Student: The target is the head-tail joining protein from Dolichocephalovirinae: MASLSKVIQRGVDTAFKAIGDIAKPGTWRQIRTTGTNAIDITGGVPIQPYTDYPLPRVVFARFKQEETDHTTITLNDQKVLFPRQDLPVEPADSDAVIDSKGRLWQVVRVMSPPADAVVICQVRAS

The starting minibinder is: SSESDDQDKIIDLLEALLKGFAGFYKKMAKGGGEEEEEEEEEDLEKLLAEEEKPPKSNAKAAKLLARQVKKLNKIEKKLDKEKKKKKKKG

Computed backbone of the complex, before any changes:
Amino acid sequence: MASLSKVIQRGVDTAFKAIGDIAKPGTWRQIRTTGTNAIDITGGVPIQPYTDYPLPRVVFARFKQEETDHTTITLNDQKVLFPRQDLPVEPADSDAVIDSKGRLWQVVRVMSPPADAVVICQVRAS
Amino acid sequence: SSESDDQDKIIDLLEALLKGFAGFYKKMAKGGGEEEEEEEEEDLEKLLAEEEKPPKSNAKAAKLLARQVKKLNKIEKKLDKEKKKKKKKG
């Protein structure tokens, strides 16, 4: 195959396919923190613009106790995991995730994904 | 119930597998692209090229993921042994 990162991406894709409906559809909401270039063309009402991207396979997992000790991770936080290839934009800490039930989760921190193949982030319900 | 336990197990196995991919990637990136490391990359490609039908139950999904974690660990240990040989001989 062309590169190691592409091989790892295929491995992530296979793993998410194997877990079936445990990975549920969701939405990544990209929030523009400044939004200046996107809004100035028409003089419309200034808002914090966003773009929604469908995510076909999102896993919500609880943080383990050893992950929360001596950290800022709270009991209400969850870990979100999905294939990087499903998101056509770079994830940012300003973004949000909408779960399959329509609940909005604010991204607290995007954790370093391995080989740019999976997105893992800490989220908190609002 | 056994379905709830299986879901937790599957999520744990998914995270273990993803961690294994990350560890393998880091070792290959730091070790360079020597022939032995290319062999382990090829072994990973063979593991992933096997088309397995999606499992029809959580129990089968857990068994599939556990098997993949075990195979990846074997490939990673093979890579570690080859690196020790080169360090000792170099």
């Amino acid at each position: 195959m062309a590169s190691l990162s592409k091989v790892i991406q295929r491995g992530v894709d296979t793993a998410f396919k194997a877990i079936g409906d445990i990975a549920k559809p969701g939405t990544w909401r990209q929030i523009r923190t400044t939004g200046t270039n996107a809004i100035d063309i028409t003089g419309g009402v200034p808002i914090q613009p966003y773009t929604d991207y469908p995510l076909p396979r999102v896993v919500f997992a609880r943080f383990k106790q050893e992950e929360t000790d001596h950290t800022t991770i709270t009991l209400n936080d969850q870990k979100v995991l999905f294939p990087r290839q499903d998101l056509p934009v770079e994830p940012a800490d300003s973004d949000a995730v909408i779960d399959s039930k329509g609940r909005l989760w604010q991204v607290v921190r995007v954790m370093s994904p391995p080989a740019d193949a999976v997105v893992i982030c800490q989220v908190r319900a609002s | 119930s056994s379905e709830s336990d299986d879901q937790d197990k599957i999520i744990d196995l998914l995270e273990a597998l993803l961690k294994g991919f990350a560890g393998f990637y880091k070792k290959m990136a730091k070790g360079g692209g020597e022939e032995e490391e290319e062999e382990e990359e090829e072994d990973l490609e063979k593991l992933l090229a096997e088309e397995e039908k999606p499992p029809k139950s959580n129990a089968k999904a857990a068994k599939l993921l556990a098997r993949q974690v075990k195979k990846l660990n074997k490939i990673e240990k093979k890579l570690d042994k080859e690196k020790k040989k080169k360090k000792k001989k170099g």

Tutor: Every structure here is computed, and each effect on binding comes from a calculated assessment of the interface rather than from an experiment.

Student: What happens with binder mutations I11R, E15W, L17Y and F21V?

Tutor: The modelled interface deteriorates sharply, and no reliable pose emerges. In the binder's first helix, I11 lay against target I22 and V59, E15 formed a salt bridge with target K79, and F21 covered target I8, G11 and V12. Putting charge on a nonpolar patch, removing an ion pair and shrinking a ring could each contribute. The starting design remains the current lead.

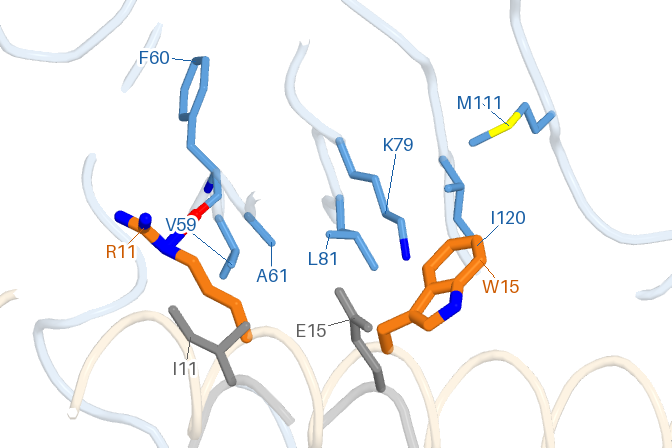
I11R and E15W near target V59, K79 and L81, with old side chains gray, new ones orange and target residues blue. The close-ups each come from a single predicted structure, whose polar contacts are dashed; the text counts only contacts that most of the models share.

Student: What about L14E, L18K, E45R and L64M?

Tutor: The modelled interface deteriorates greatly, leaving the binder's placement uncertain. Its L14 rested on target A15 and F16, and its L18 on target V12. Burying charges there would mean stripping away their water, a likely cost, though the other mutations may matter too.

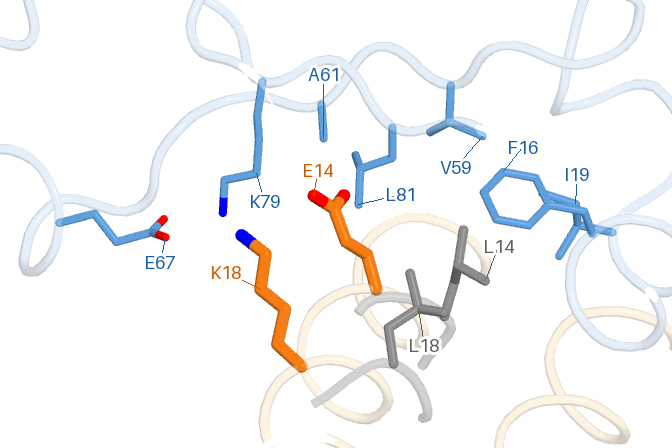
L14E and L18K, laid onto the earlier pose, near target F16, I19 and L81.

Student: And Y25E, K26R and L48I?

Tutor: The modelled interface improves greatly, making this the current lead. On the first helix, R26 forms a salt bridge with target D116, where lysine had no steady partner. E25 keeps the tyrosine's contacts with target L4 and I8 but gives up S5 and A115. On the second helix, I48 retains target V7 and G11 and adds R10. The new charge pair is a plausible contributor, but its effect isn't isolated.

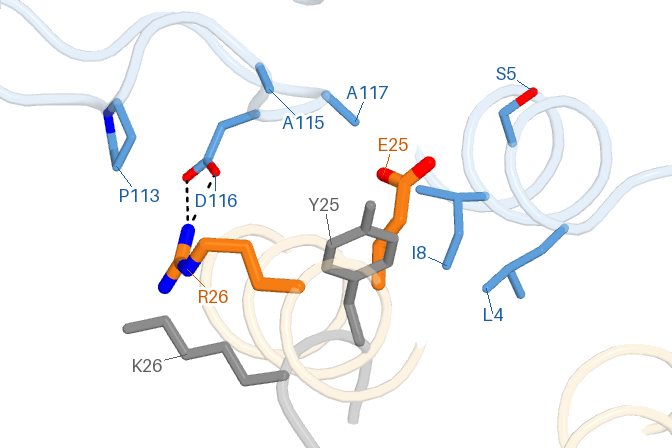
Y25E and K26R near target L4, I8 and D116.

Student: How do L18M, F21S and I48N fare on that background?

Tutor: The modelled interface deteriorates severely, with no trustworthy pose. Binder F21 and I48 covered the target helix around V7, I8 and G11, and small polar replacements probably suit that surface poorly. Methionine keeps position 18 nonpolar, and its own effect is unclear.

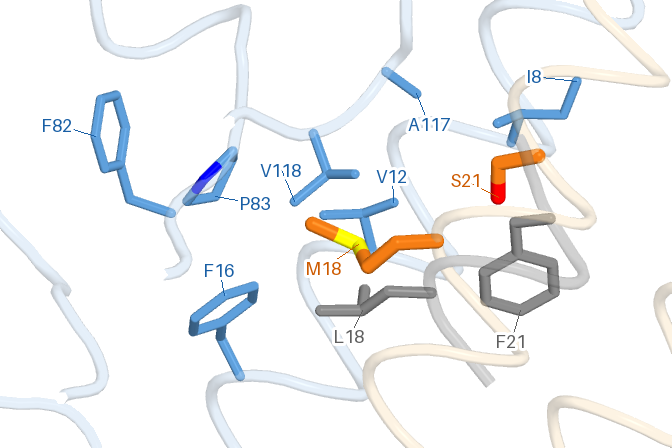
L18M and F21S near target I8, V12, F16 and V118.

Student: What do D12Q, A22N and E25W do?

Tutor: The modelled interface deteriorates. Binder N22 gains hydrogen bonds to target D116 and the backbone of A117 and V118, while W25 adds target S5. However, Q12 loses the aspartate's salt bridge with target K64. Lost charge pairing may outweigh those gains.

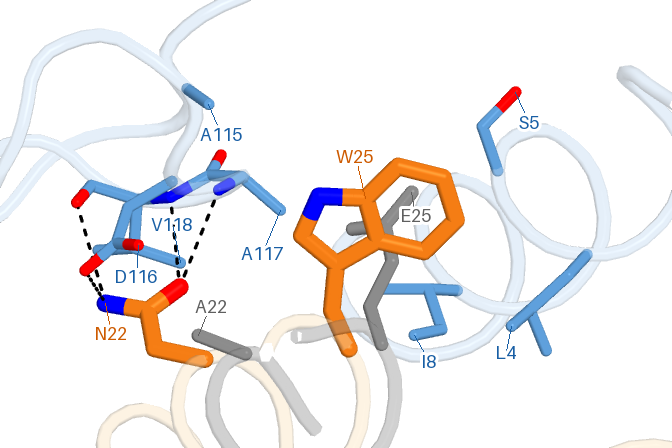
E25W and A22N near target L4, S5, I8 and D116.

Student: Suppose the mutations are I10L, E45W and P55Y.

Tutor: There is a large deterioration in the modelled interface. Binder L10 still meets target I19 and I22, and W45 still meets target V7. In the binder's loop, Y55 loses proline's contact with target A18. Proline may also help shape that loop, but the contacts hardly explain so large a drop.

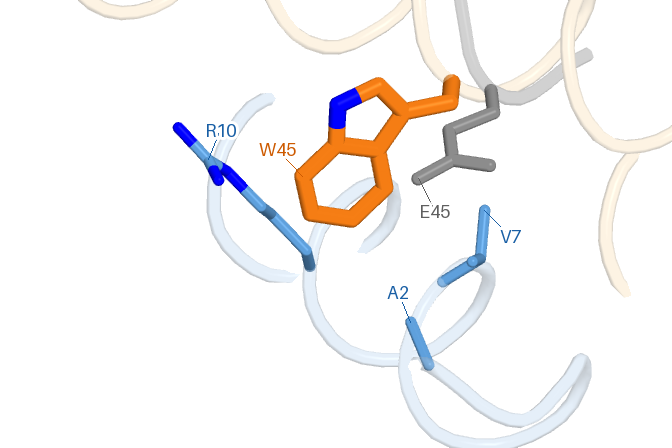
E45W near target A2, V7 and R10.

Student: What follows from L14G, E15G and L17M?

Tutor: The modelled interface deteriorates badly, and no dependable pose remains. Glycines remove the side chains that met target A15, F16 and I19 from position 14, and target K79 and L81 from position 15. Adjacent glycines probably loosen the binder's helix as well.

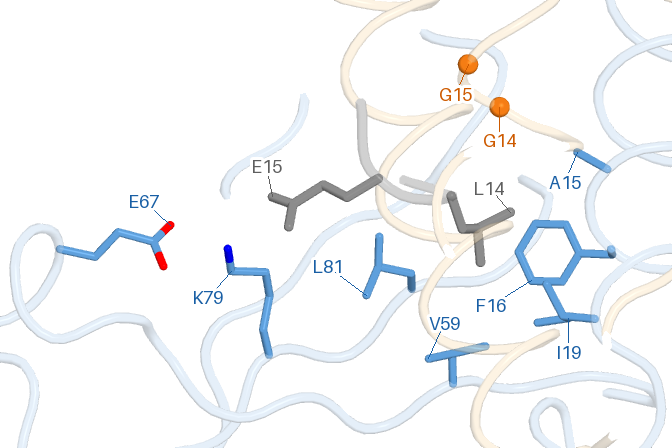
L14G and E15G, laid onto the earlier pose, near target F16, I19 and K79.

Student: How about E41L and E52A?

Tutor: The modelled interface improves, and this becomes the current lead. Both sit in the binder's second helix. E41 had no stable contact, whereas leucine reaches target M1, L4 and V7, a nonpolar cluster that should suit it. A52 only grazes target T14, much as glutamate did. The leucine looks the likelier cause, though the two arrive together.

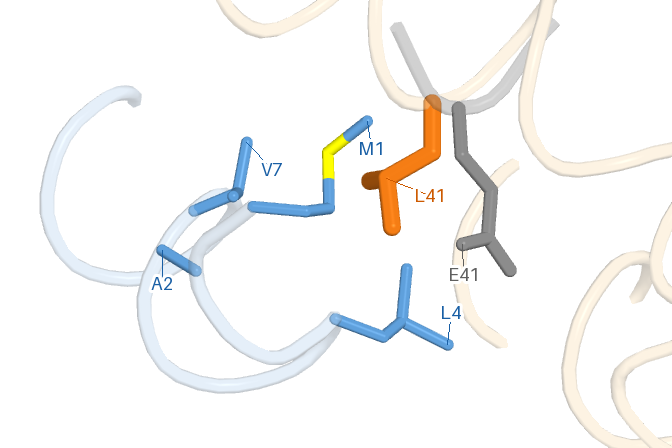
E41L near target M1, L4 and V7.

Student: What about D12R, L14N, E42D and A61H?

Tutor: The modelled interface deteriorates steeply, without a convincing pose. Asparagine puts a polar amide where binder L14 met target A15 and F16, and R12 could repel the nearby target K64. Binder E42 had touched target M1, while binder A61 was peripheral. The blame can't be divided.

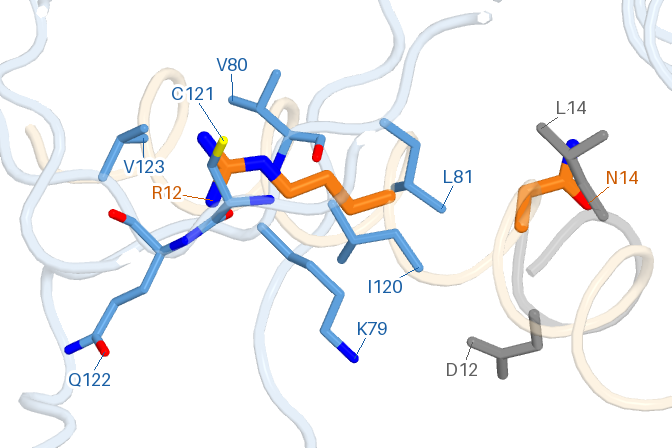
L14N and D12R, laid onto the earlier pose, with target K79, L81 and I120.

Student: And L18G, E51L and A52E?

Tutor: Here the modelled interface deteriorates. Binder L18 nestled among target V12, F16 and V118, whereas glycine merely brushes target D116 and V118. In the second helix, L51 gains target A18 and E52 pairs with target R10, apparently too little to make up for the emptied hydrophobic site.

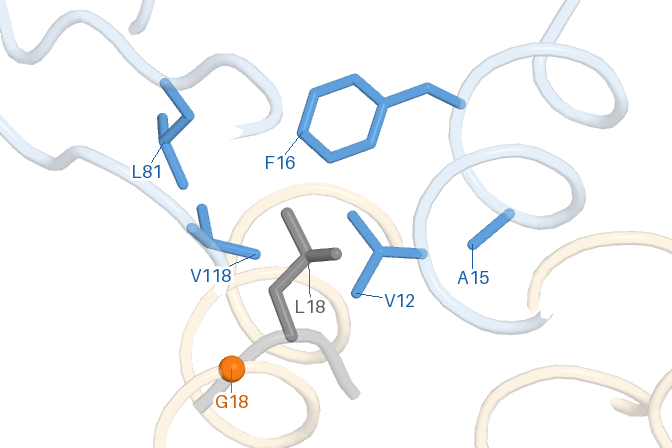
L18G near target V12, F16 and V118.

Student: What comes of I10W, R26F and E51S?

Tutor: A large deterioration of the modelled interface. Binder W10 keeps target I22 but loses I19, so the bigger side chain reaches less of that patch. F26 trades the salt bridge with target D116 for contact with P114, and S51 stays marginal. Either loss could matter.

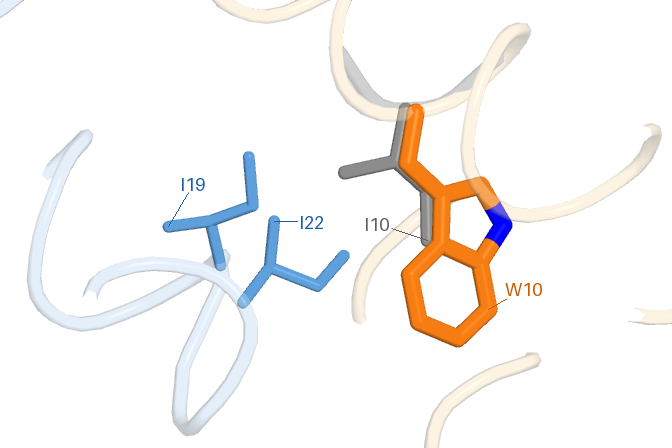
I10W near target I19 and I22.

Student: What about L18V and E38Q?

Tutor: The modelled interface is essentially unchanged, so the current lead stays. Binder V18 keeps leucine's partners, target V12, F16 and V118, suggesting that a smaller branched hydrophobe suffices. Q38 mostly lets go of target M1.

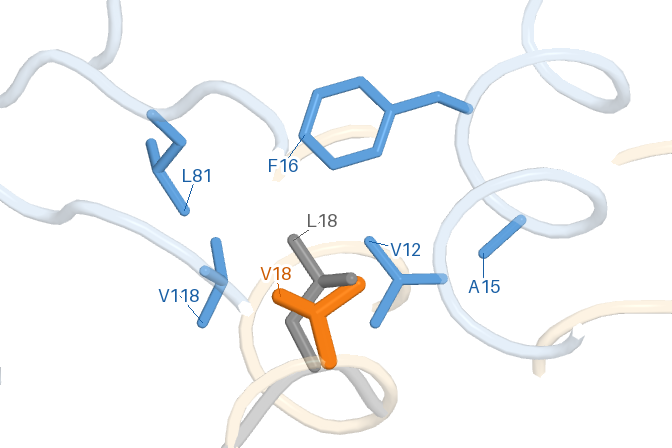
L18V near target V12, F16 and V118.

Student: How do L14Y, A22Y and E25Y turn out?

Tutor: The modelled interface deteriorates heavily. The tyrosines keep their predecessors' partners, and Y14 adds target I19. Elsewhere, binder R26 loses its salt bridge with target D116, and binder L41 and E42 leave target M1. The added bulk may shift how the helices sit.

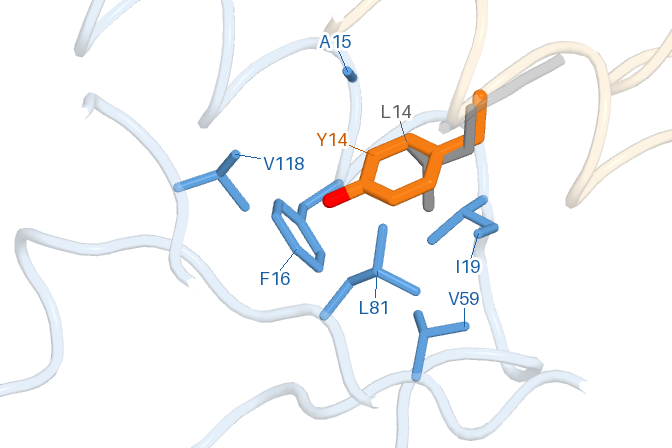
L14Y near target A15, F16 and I19.

Student: And E15D with L44F?

Tutor: The modelled interface deteriorates. Binder D15 keeps the salt bridge with target K79 and stays near the like-charged E67, but no longer lies against target K79 and L81. Glutamate's extra carbon may therefore be useful. In the second helix, F44 adds target I8 to V7, but binder F21 loses I8, perhaps through crowding.

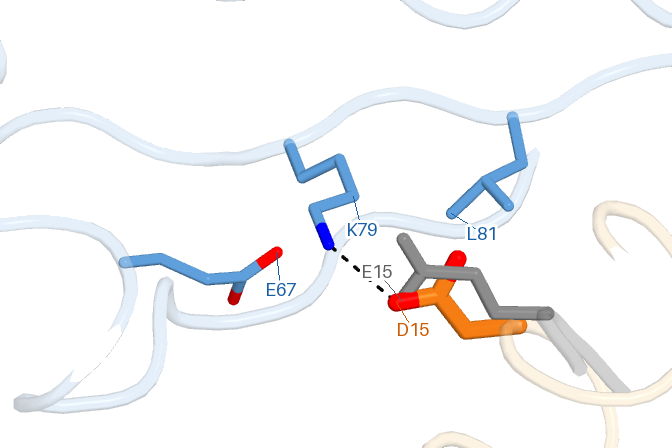
E15D near target E67, K79 and L81.

Student: What is the result of I11V, L14Y and E15Y?

Tutor: The modelled interface deteriorates greatly. Binder V11 keeps target V59 and exchanges I22 for A61, while Y14 adds target I19 and L81. Y15 lies on target L81 and I120 but cannot form the salt bridge with K79. More aromatic contact seems a poor substitute for that charge pair, though any of these mutations could be responsible.

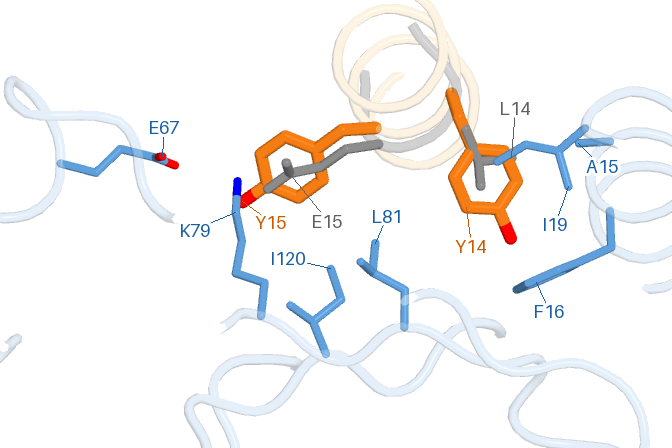
L14Y and E15Y near target F16, K79, L81 and I120.

Student: What about D8E, E51L, N58Y and A61V?

Tutor: The modelled interface improves, giving a new current lead. Binder L51 settles onto target T14 and A15, where glutamate only skimmed T14. In the third helix, Y58 hydrogen-bonds to target D21 and rests on I22, a fitting use of a hydroxyl and a ring. Binder V61 stays peripheral, and E8 loses the salt bridge with target R62. Positions 51 and 58 probably help, although E51L also appeared in a poorer design alongside L18G.

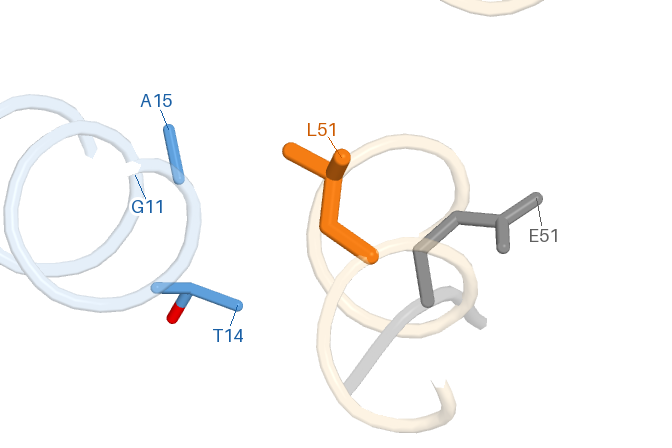
E51L near target G11, T14 and A15.

Student: What do I11F, E25F and P54Y bring?

Tutor: The modelled interface deteriorates drastically, and the pose becomes unreliable. Binder I11 fitted against target I22, V59 and A61, E25 against target L4 and I8, and loop residue P54 against target A18. Rings may be too bulky at these sites, but without a pose that remains a guess.

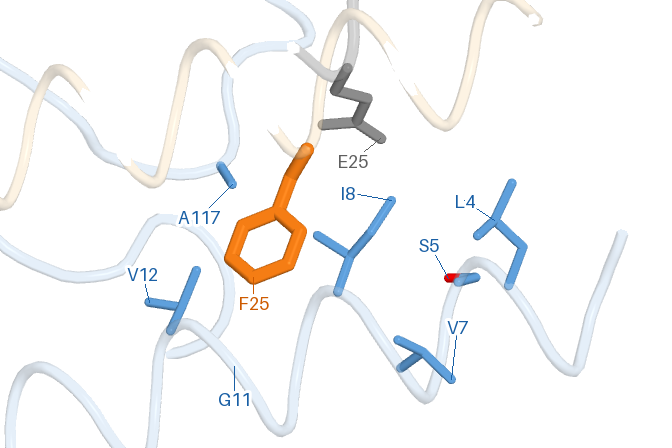
E25F near target L4, S5 and I8.

Student: How about Q7M, E15P, F21I and E42R?

Tutor: The modelled interface shows a large deterioration. Binder P15 loses the salt bridge with target K79, and proline tends to disrupt helices. I21 keeps target I8 and G11 but falls short of V12. Binder M7 still touches target I22 and position 42 still lacks a steady partner, so suspicion falls on positions 15 and 21.

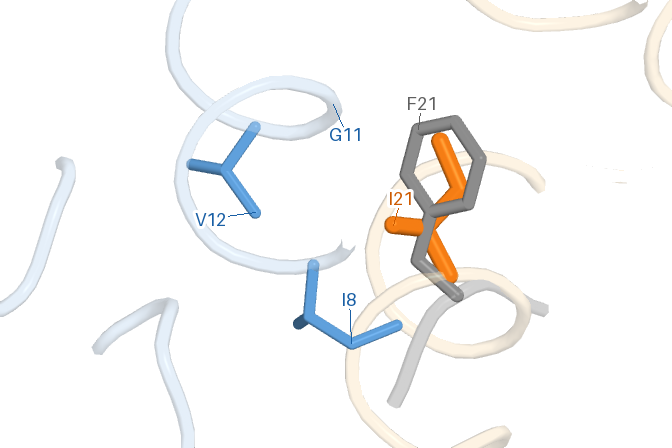
F21I near target I8, G11 and V12.

Student: And D12A, F21R, R26Y and E38A?

Tutor: The modelled interface deteriorates by a wide margin. Binder R21 scarcely reaches target I8, where phenylalanine covered I8, G11 and V12. Positions 12 and 26 lose their salt bridges with target K64 and D116, while 38 remains marginal. Both nonpolar cover and charge pairing go, and their costs can't be separated.

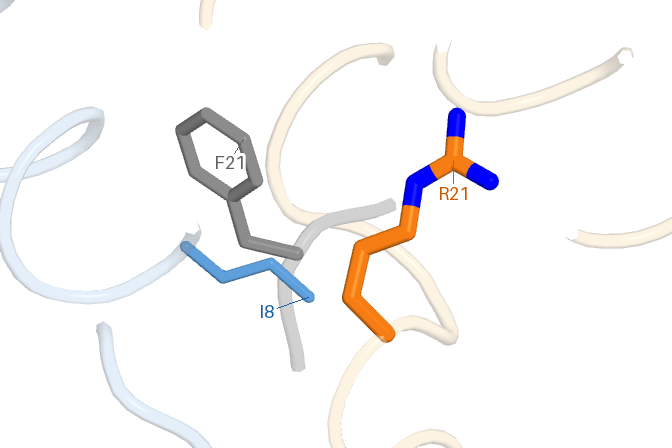
F21R near target I8, with the old binder laid onto the new pose.

Student: Which design is best overall?

Tutor: The current lead, carrying D8E, Y25E, K26R, E41L, L48I, E51L, E52A, N58Y and A61V. Its modelled interface is confidently predicted and greatly improved over the start: SSESDDQEKIIDLLEALLKGFAGFERKMAKGGGEEEEEEELEDLEKLIAELAKPPKSYAKVAKLLARQVKKLNKIEKKLDKEKKKKKKKG

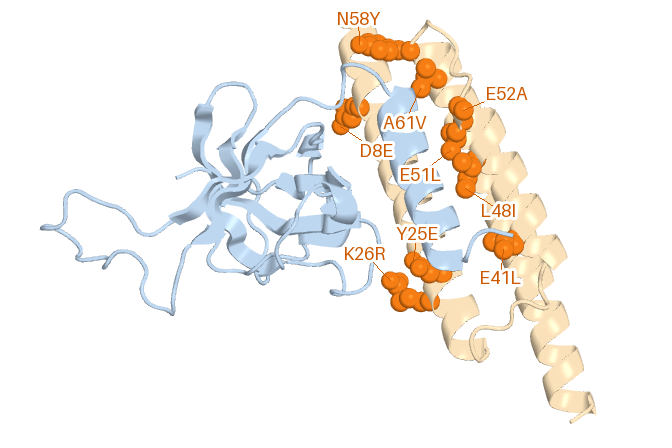
The final complex, with the target pale blue, the binder pale orange and side chains that differ from the start as orange spheres.

Student: What does this target want from a binder?

Tutor: The predictions favor nonpolar cover along the target's N-terminal helix and adjoining strands. The binder's first helix supplies isoleucines at 10 and 11 around target I22, leucine at 14 against target A15 and I19, leucine or valine at 18 against target V12, F16 and V118, and phenylalanine at 21 over target G11. Its second helix extends that cover with L41, I48 and L51, and Y58 on the third meets target D21 and I22.

Around this core, they favor complementary charges: binder D12 with target K64, E15 with target K79, and R26 with target D116. They disfavor polar residues or glycine at 14, 18 and 21, breaking those charge pairs, and bulky rings at 10, 11, 14 or 25. Because the mutations come in groups, these preferences are inferences about each position.